User: The target is a cyanobacterial peptidase M15A C-terminal domain-containing protein.

Target sequence: MTGEKIGKYLTLEEFCTCTQTYQTYKDQINPFPANPQETIPAILALIEAIVDPVIEEFGRDRFRLTYGFCSKDLKRYLEKKDPVTGQKNGRVAPELDQHLAHEVNPKGHYYCNRLGASCDFLILDLSSADLVEWILTHQLPFDSLYFYGENRPIHISYGPQQKRDIWTFTRGRQPTKKGIETWVELAKLIQ

Starting minibinder: GRPATPEEEDEELMREAHDLQSMVLSIEEENPDASEEELVEKIEEAREEIFAEYDEEYNRLFR

Structure prediction before any mutation:
């Protein structure tokens, strides 16, 4: 399991264990899917459609996965507070999350009804705006793409709906509508 | 407060990013018949609240 490749470049372990919170508390967290029959094929599809092409273009040494699969066990741990500072142990763990879309919550619902899988990554020495332009000009398939700024990782997903939704969330800029229209126009120019 | 470390800055940005993703997913699920224009409008209104909340928390902790 730990050495098993998922796609051409990454192992399943790498995709599930890339967060700082997991590395800090790894002896206490099971990072792997509870529903592997659905989740692993969805991750593989994302990897083959998006991640492997990106790595082939920019190089394995420049590729930095910052978030991949978030297990239910990891999610539960992220909600705990640090007993010394009173602050939460890591990021807020939102209920809906495409990073574990095929996993099932205690109420029996998927964590994201769009299904599929998602990840966050950046490329060293490449702005994330240039990364997005490359993805669009090379017509990589995706379901959603979130841009947070030139120096931050992007979030990108792959799944059955393939809506090609693009959202921008930069501070001090106009809301996502204006950013979406700009990248949509760029995507049309590359046909 | 005290100055944030680089790791604390990264963690705050990741929290904000995932809250934004969850907000988008929630709005889409709550409005299955909405047009793209309607979804953008709702998301624009909601994101200002998220940014304001994170700016308040960050200033308390690190400024």
């Amino acid at each position: 399991m730990t050495g098993e490749k998922i796609g051409k470049y990454l192992t399943l372990e790498e995709f599930c264990t890339c967060t700082q919170t997991y590395q800090t508390y790894k002896d206490q967290i099971n990072p792997f899917p509870a529903n592997p029959q659905e989740t692993i094929p969805a991750i593989l599809a994302l990897i083959e459609a998006i991640v492997d092409p990106v790595i082939e273009e920019f190089g394995r040494d420049r590729f930095r996965l910052t978030y991949g699969f978030c297990s239910k066990d990891l999610k539960r741990y992220l909600e705990k507070k640090d007993p010394v500072t009173g602050q939460k142990n890591g990021r807020v763990a939102p209920e809906l999350d495409q990073h574990l879309a095929h996993e099932v919550n205690p109420k029996g619902h998927y964590y994201c009804n769009r299904l599929g899988a998602s990840c966050d990554f950046l490329i060293l020495d490449l702005s994330s705006a240039d990364l997005v332009e490359w993805i669009l000009t090379h017509q990589l398939p995706f379901d959603s793409l979130y841009f947070y700024g030139e120096n931050r990782p992007i979030h990108i997903s792959y799944g059955p709906q393939q809506k090609r939704d693009i959202w921008t969330f930069t501070r001090g800029r106009q809301p996502t509508k204006k950013g979406i229209e700009t990248w949509v126009e760029l995507a049309k120019l590359i046909q | 407060g005290r100055p944030a470390t680089p790791e604390e800055e990264d963690e705050e940005l990741m929290r904000e990013a995932h809250d934004l993703q969850s907000m988008v997913l929630s709005i889409e699920e709550e409005n299955p018949d909405a047009s793209e224009e309607e979804l953008v409008e709702k998301i624009e209104e909601a994101r200002e609240e998220i940014f304001a909340e994170y700016d308040e928390e960050y200033n308390r902790l690190f400024r």

Expert: All structures and binding effects here are computed predictions, not measurements.

User: What happens with binder leucine 20 to phenylalanine, serine 26 to phenylalanine and glutamate 37 to tryptophan?

Expert: The modelled interface deteriorates, so the parent stays. Leu20 touches only target Phe169, while Phe20 also reaches Tyr146, Trp167 and Pro175. However, the pose shifts and binder Val24, Val40 and Val24's helix-2 partner Ile43 lose aromatic contacts, suggesting crowding. The other new rings only graze the target.

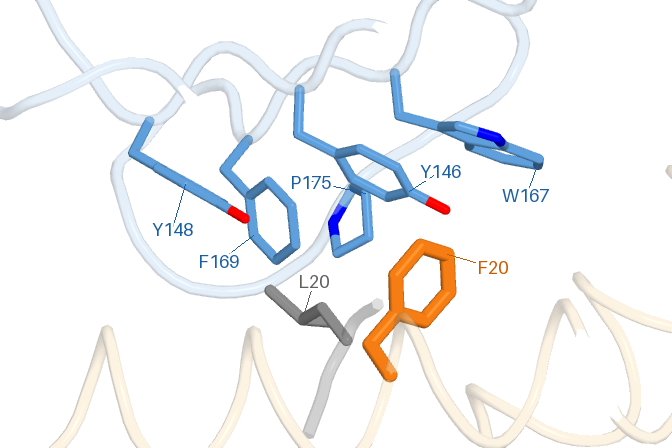
Leucine 20 to phenylalanine near Tyr146, Trp167 and Phe169, with the old side chain gray, the new one orange and target residues blue. Throughout, dashed lines are the polar contacts of just the one model drawn; only those that persist from model to model count as bonds in the text.

User: And leucine 20 to tryptophan with valine 24 to phenylalanine?

Expert: The modelled interface deteriorates sharply, with no reliable pose. The parent's Val24 nestles against target Tyr146, Trp167 and Phe169, beside Leu20; two large rings probably overfill that space.

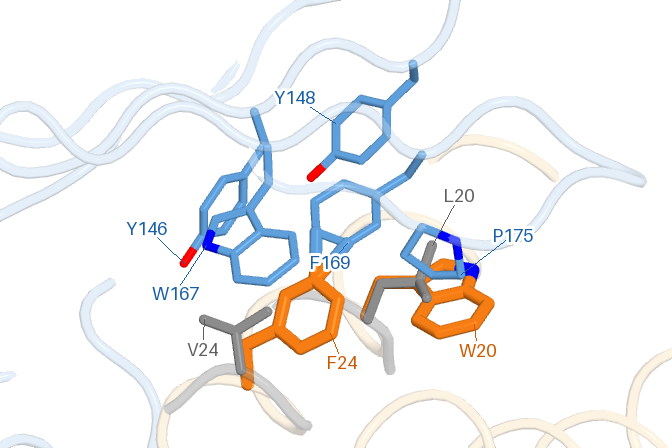
Leucine 20 to tryptophan and valine 24 to phenylalanine, with target Tyr146, Trp167 and Phe169.

User: What about leucine 13 to phenylalanine and arginine 15 to glutamine?

Expert: The modelled interface holds steady, and the parent stays. Phe13 keeps leucine's contact with target Arg152 and adds Tyr148 and Pro153, without net benefit. Position 15 only brushes the target either way.

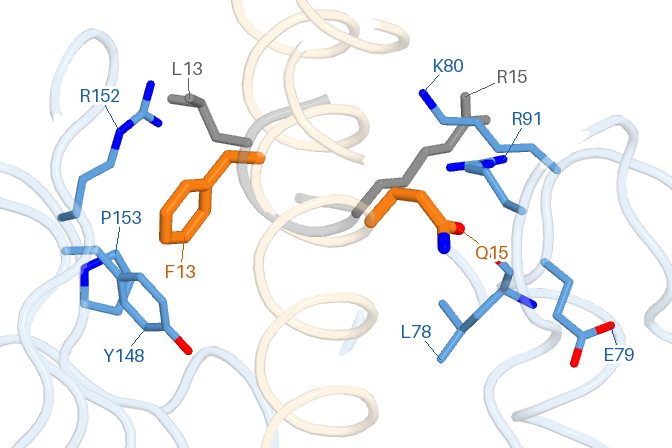
Leucine 13 to phenylalanine and arginine 15 to glutamine, with target Leu78, Tyr148 and Arg152.

User: Valine 24 to phenylalanine with valine 40 to isoleucine?

Expert: This pair makes the modelled interface deteriorate badly, and no dependable pose emerges. Both valines lie against target Trp167, where extra bulk may not fit. Phe24 recurs without Trp20, making it the likelier cause.

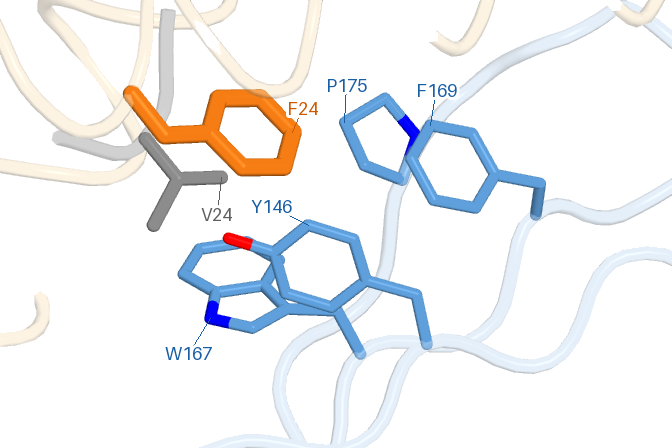
Valine 24 to phenylalanine, with target Tyr146, Trp167 and Phe169.

User: How do glutamate 44 to leucine and aspartate 55 to methionine fare?

Expert: The modelled interface deteriorates severely, leaving the pose uncertain. In the parent's second helix, Glu44 rests on target Pro175 and Asp55 forms a salt bridge with Arg171. Both charges give way to hydrophobic groups, but neither substitution can be singled out.

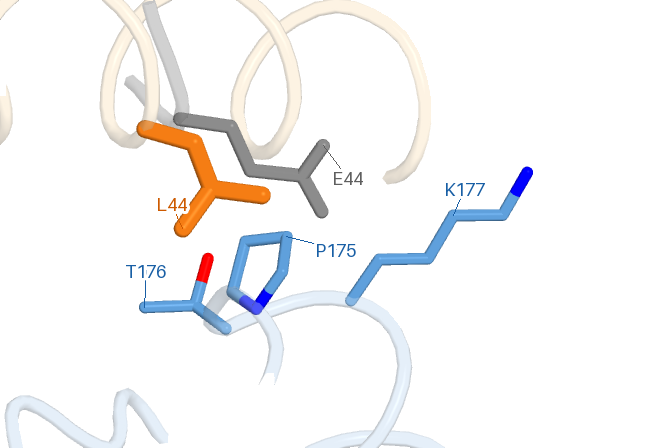
Glutamate 44 to leucine, overlaid on the parent's pose near target Pro175.

User: Methionine 14 to asparagine, glutamine 21 to histidine and isoleucine 43 to valine?

Expert: The modelled interface improves, and this variant becomes the parent. His21 retains glutamine's packing against target Tyr146 and His155, adds Asp97 and Gln98, and hydrogen-bonds to Tyr146 and the Gln98 backbone. A ring that both donates and accepts hydrogen bonds plausibly suits this polar site. Val43 adds target Pro175 to Trp167 and Phe169, while Asn14 loses methionine's faint touch on Thr66. No substitution's share is isolated.

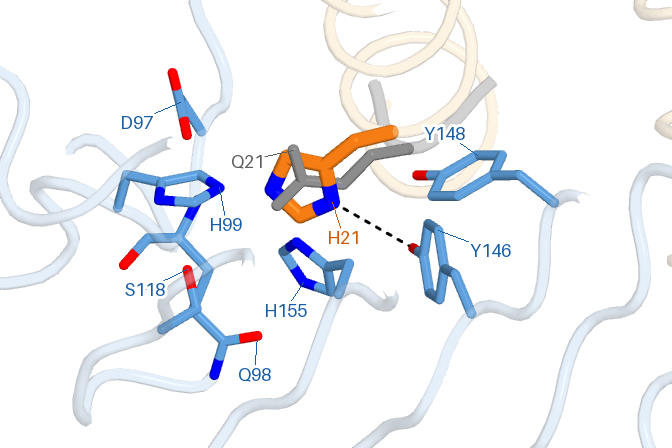
Glutamine 21 to histidine, with target Asp97, Gln98, Tyr146 and His155.

User: Valine 24 to aspartate with glutamate 36 to methionine?

Expert: Here the modelled interface deteriorates greatly, with no trustworthy pose. Aspartate would bury a charge among the target aromatics around Val24, which is probably costly. Met36 also removes an acid that sits against target Lys177.

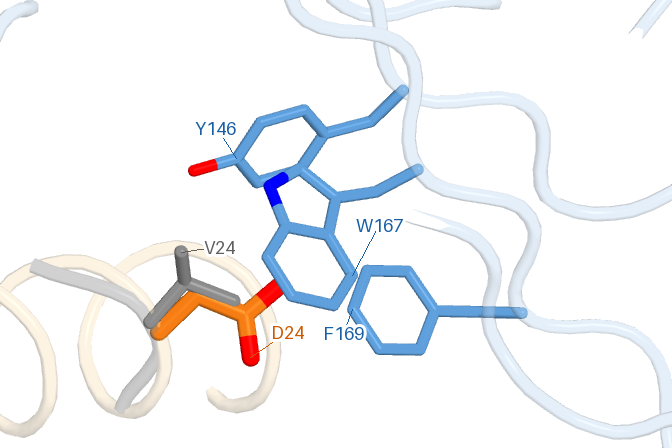
Valine 24 to aspartate, overlaid on the parent's pose beside target Tyr146, Trp167 and Phe169.

User: Glutamate 8 to tyrosine and valine 24 to tryptophan?

Expert: The modelled interface deteriorates steeply, and the binder cannot be placed confidently. Glu8 has no stable target contact, so suspicion falls on tryptophan, likely too large for valine's aromatic niche.

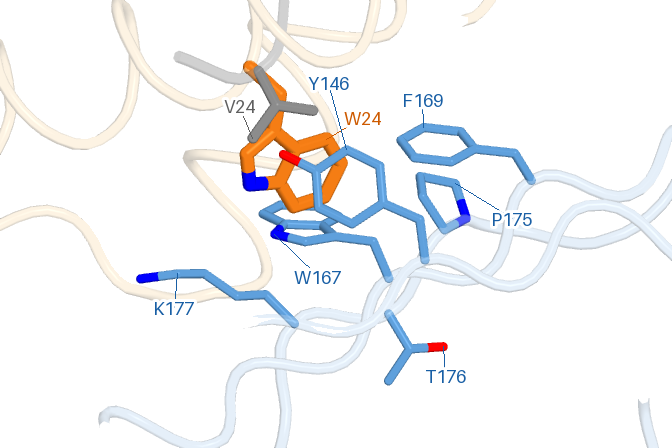
Valine 24 to tryptophan, overlaid on the parent's pose beside target Tyr146, Trp167 and Phe169.

User: What about alanine 17 to asparagine and arginine 47 to glutamine?

Expert: With these the modelled interface improves, giving a new parent. Asn17 packs against target Tyr148 as alanine does, now with a backbone hydrogen bond. Gln47 keeps only target Phe169, giving up arginine's packing on Gln174 and Pro175 and its bonds to the Thr170 and Arg173 backbones. Meanwhile binder Asp10 and Asn14 engage target Arg152, and binder Arg15 bonds to Thr21, so the gain may come from the first helix seating better.

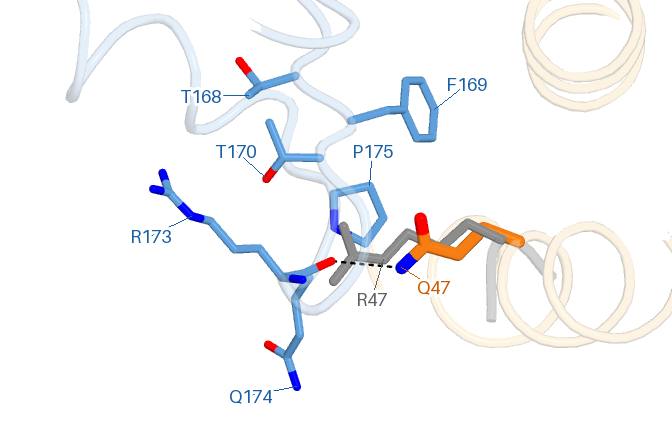
Arginine 47 to glutamine, with target Phe169, Thr170, Arg173 and Pro175.

User: Glutamate 11 to aspartate, tyrosine 54 to isoleucine and glutamate 57 to phenylalanine?

Expert: The modelled interface deteriorates, and the parent stays. The shorter Asp11 loses glutamate's hydrogen bond to target Thr21. Target Arg91 loses both Tyr54's hydrogen bond and Glu57's salt bridge, and Phe57's packing apparently cannot compensate.

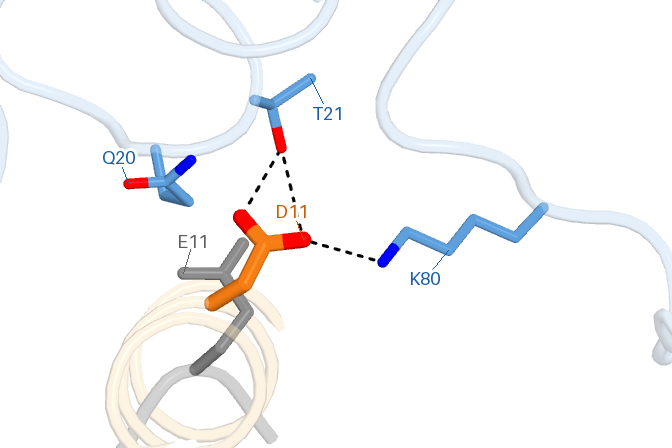
Glutamate 11 to aspartate, with target Gln20 and Thr21.

User: Asparagine 14 to glutamate, glutamine 47 to methionine and tyrosine 54 to phenylalanine?

Expert: The modelled interface deteriorates markedly. Glu14 trades asparagine's bond with target Arg152 for one with Thr66, landing near Asp120, which may repel it. Phe54 lacks the hydroxyl that bonds to target Arg91, and binder Asp10 and Glu16 lose salt bridges. Met47's added packing on target Arg173 and Pro175 does not rescue the variant.

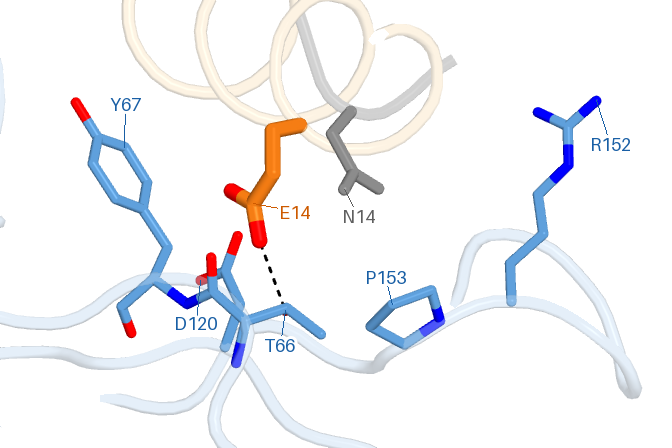
Asparagine 14 to glutamate, with target Thr66, Asp120 and Arg152.

User: Phenylalanine 51 to threonine and aspartate 55 to glutamine?

Expert: The modelled interface improves, and both pass into the next parent. The local contacts do not explain why: Phe51's packing on target Arg171 fades and Asp55's salt bridge to it disappears. The benefit may be indirect, since binder His18 gains target Cys70 and a hydrogen bond to Asp97, while binder Arg15 switches from Thr21 to the Leu78 backbone.

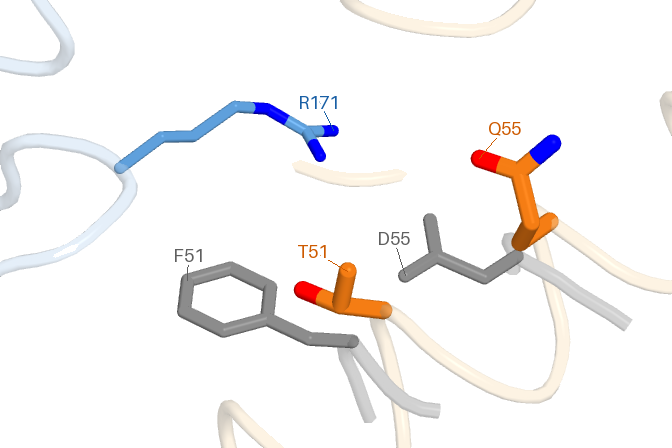
Phenylalanine 51 to threonine and aspartate 55 to glutamine, with target Arg171.

User: Leucine 13 to phenylalanine with serine 26 to threonine?

Expert: The modelled interface deteriorates, so neither is kept. Phe13 again spreads onto target Tyr148 and Pro153, but binder Asp10, Asn14 and Asn17 lose hydrogen bonds to Arg152 and Tyr148. Thr26 also loses serine's contact with target Pro94. The ring may disturb polar contacts formed since it was last tried.

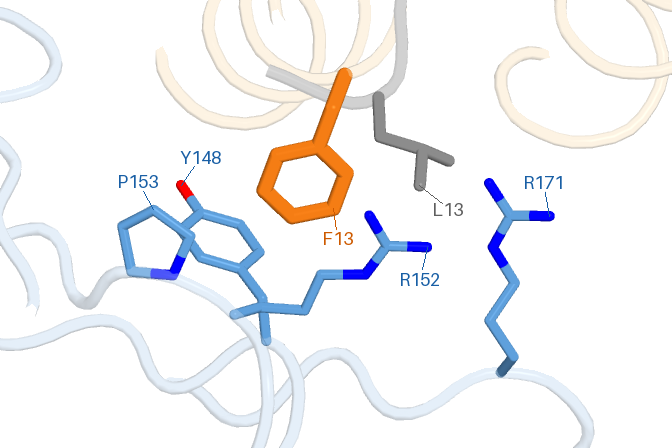
Leucine 13 to phenylalanine, with target Tyr148, Arg152 and Pro153.

User: Valine 24 to lysine, valine 40 to alanine and arginine 60 to glutamine?

Expert: The modelled interface deteriorates drastically, with no credible pose. Lysine puts a long, charged chain where valine meets target Tyr146 and Trp167, and Ala40 probably weakens the packing on Trp167. Arg60 only skims target Asn89, so likely matters less.

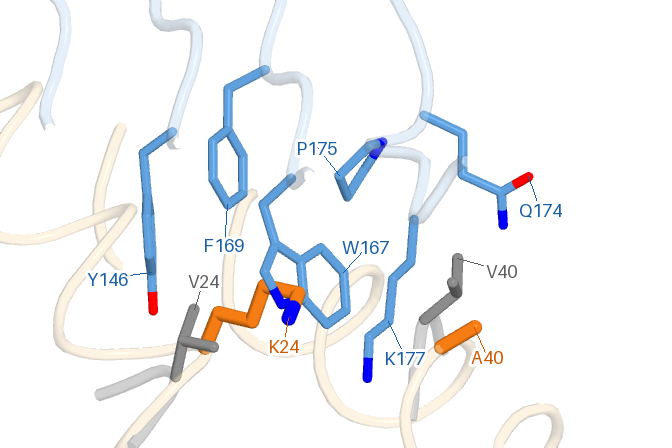
Valine 24 to lysine and valine 40 to alanine, overlaid on the parent's pose near target Tyr146 and Trp167.

User: Histidine 18 to arginine and glutamate 44 to alanine?

Expert: The modelled interface is essentially unchanged, and the parent stays. Arg18 keeps target Tyr67 and bonds to the Thr66 backbone, perhaps offsetting histidine's lost contacts with Cys70, Asp97 and His99. Ala44 still touches target Pro175, and glutamate's bond to Gln174 seems dispensable.

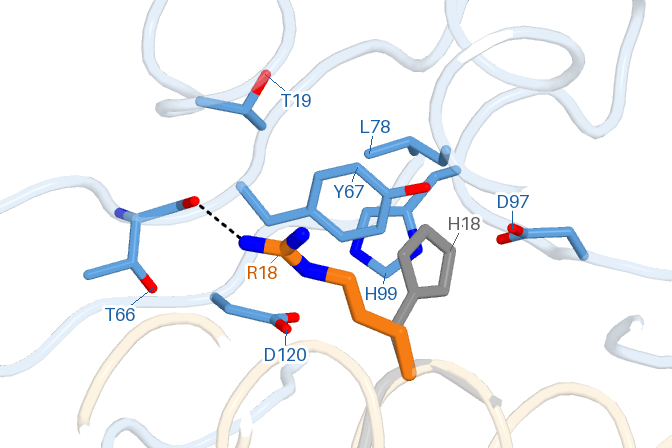
Histidine 18 to arginine, with target Thr66, Tyr67, Asp97 and His99.

User: Leucine 13 to phenylalanine with valine 24 to alanine?

Expert: The modelled interface deteriorates heavily. Ala24 loses valine's packing on target Trp167 and hardly reaches Tyr146, suggesting an underfilled niche. Phe13, like leucine, touches target Arg152, but binder Asp10 and Asn14 lose their bonds to it, so both substitutions may contribute.

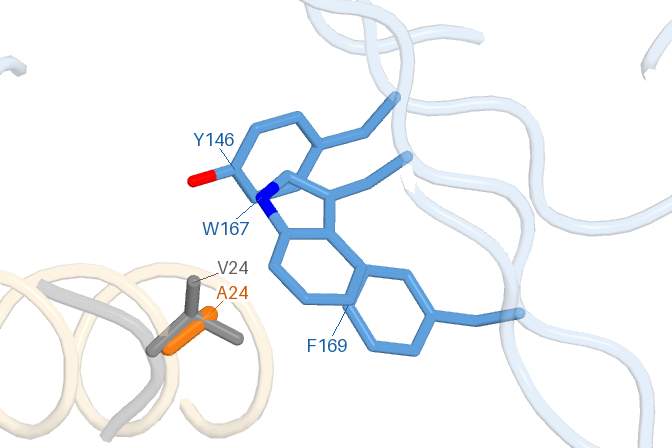
Valine 24 to alanine, with target Tyr146, Trp167 and Phe169.

User: Glutamate 11 to alanine, glutamate 12 to leucine and tyrosine 54 to threonine?

Expert: The modelled interface stays level, and the parent is retained. Ala11 touches target Gln20 as glutamate does, and position 12 has no lasting contact either way. Thr54 gives up tyrosine's packing on target Lys80, apparently at little cost.

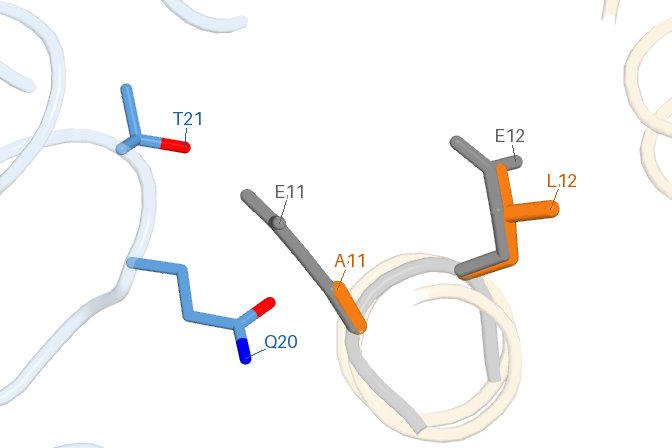
Glutamate 11 to alanine and glutamate 12 to leucine, with target Gln20 and Thr21.

User: Which design is best overall, and what does this target want?

Expert: The best carries Asn14, Asn17, His21, Val43, Gln47, Thr51 and Gln55. Its modelled interface is confident and greatly improved over the start.

Final sequence: GRPATPEEEDEELNRENHDLHSMVLSIEEENPDASEEELVEKVEEAQEEITAEYQEEYNRLFR

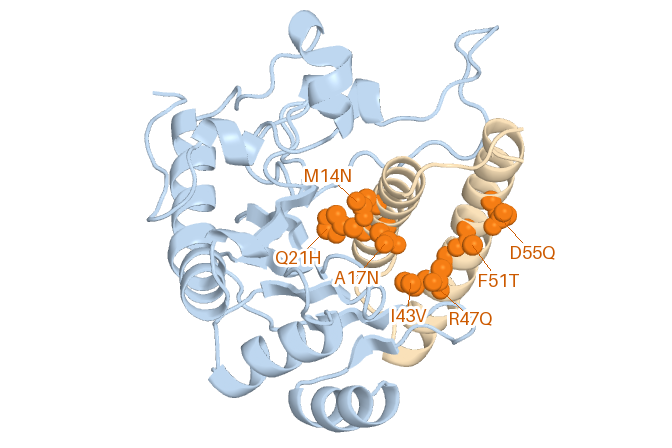
The final complex, with the target pale blue, the binder pale orange and side chains that differ from the start as orange spheres.

The predictions favor compact hydrophobic side chains at binder positions 20, 24, 40 and 43, against target Tyr146, Trp167 and Phe169. Valine at 24 looks the most demanding: every variant with a larger, smaller or charged residue there fares far worse, though each has other substitutions too.

Along the first helix, they favor polar partners: His21 for target Tyr146 and Gln98, Asn17 for Tyr148, and Asp10 and Asn14 for Arg152. Acids at binder 16, 19, 53 and 57 pair with target Arg171, Arg91 and Lys80. Position 18 appears to accept histidine or arginine, and the second helix suits modest polar residues at 47, 51 and 55.

The predictions argue against added rings at 13 and 20, an acid at 14, and trading polar bonds for hydrophobic bulk. They favor a binder whose first helix stays well seated, even at the price of some contacts on the second.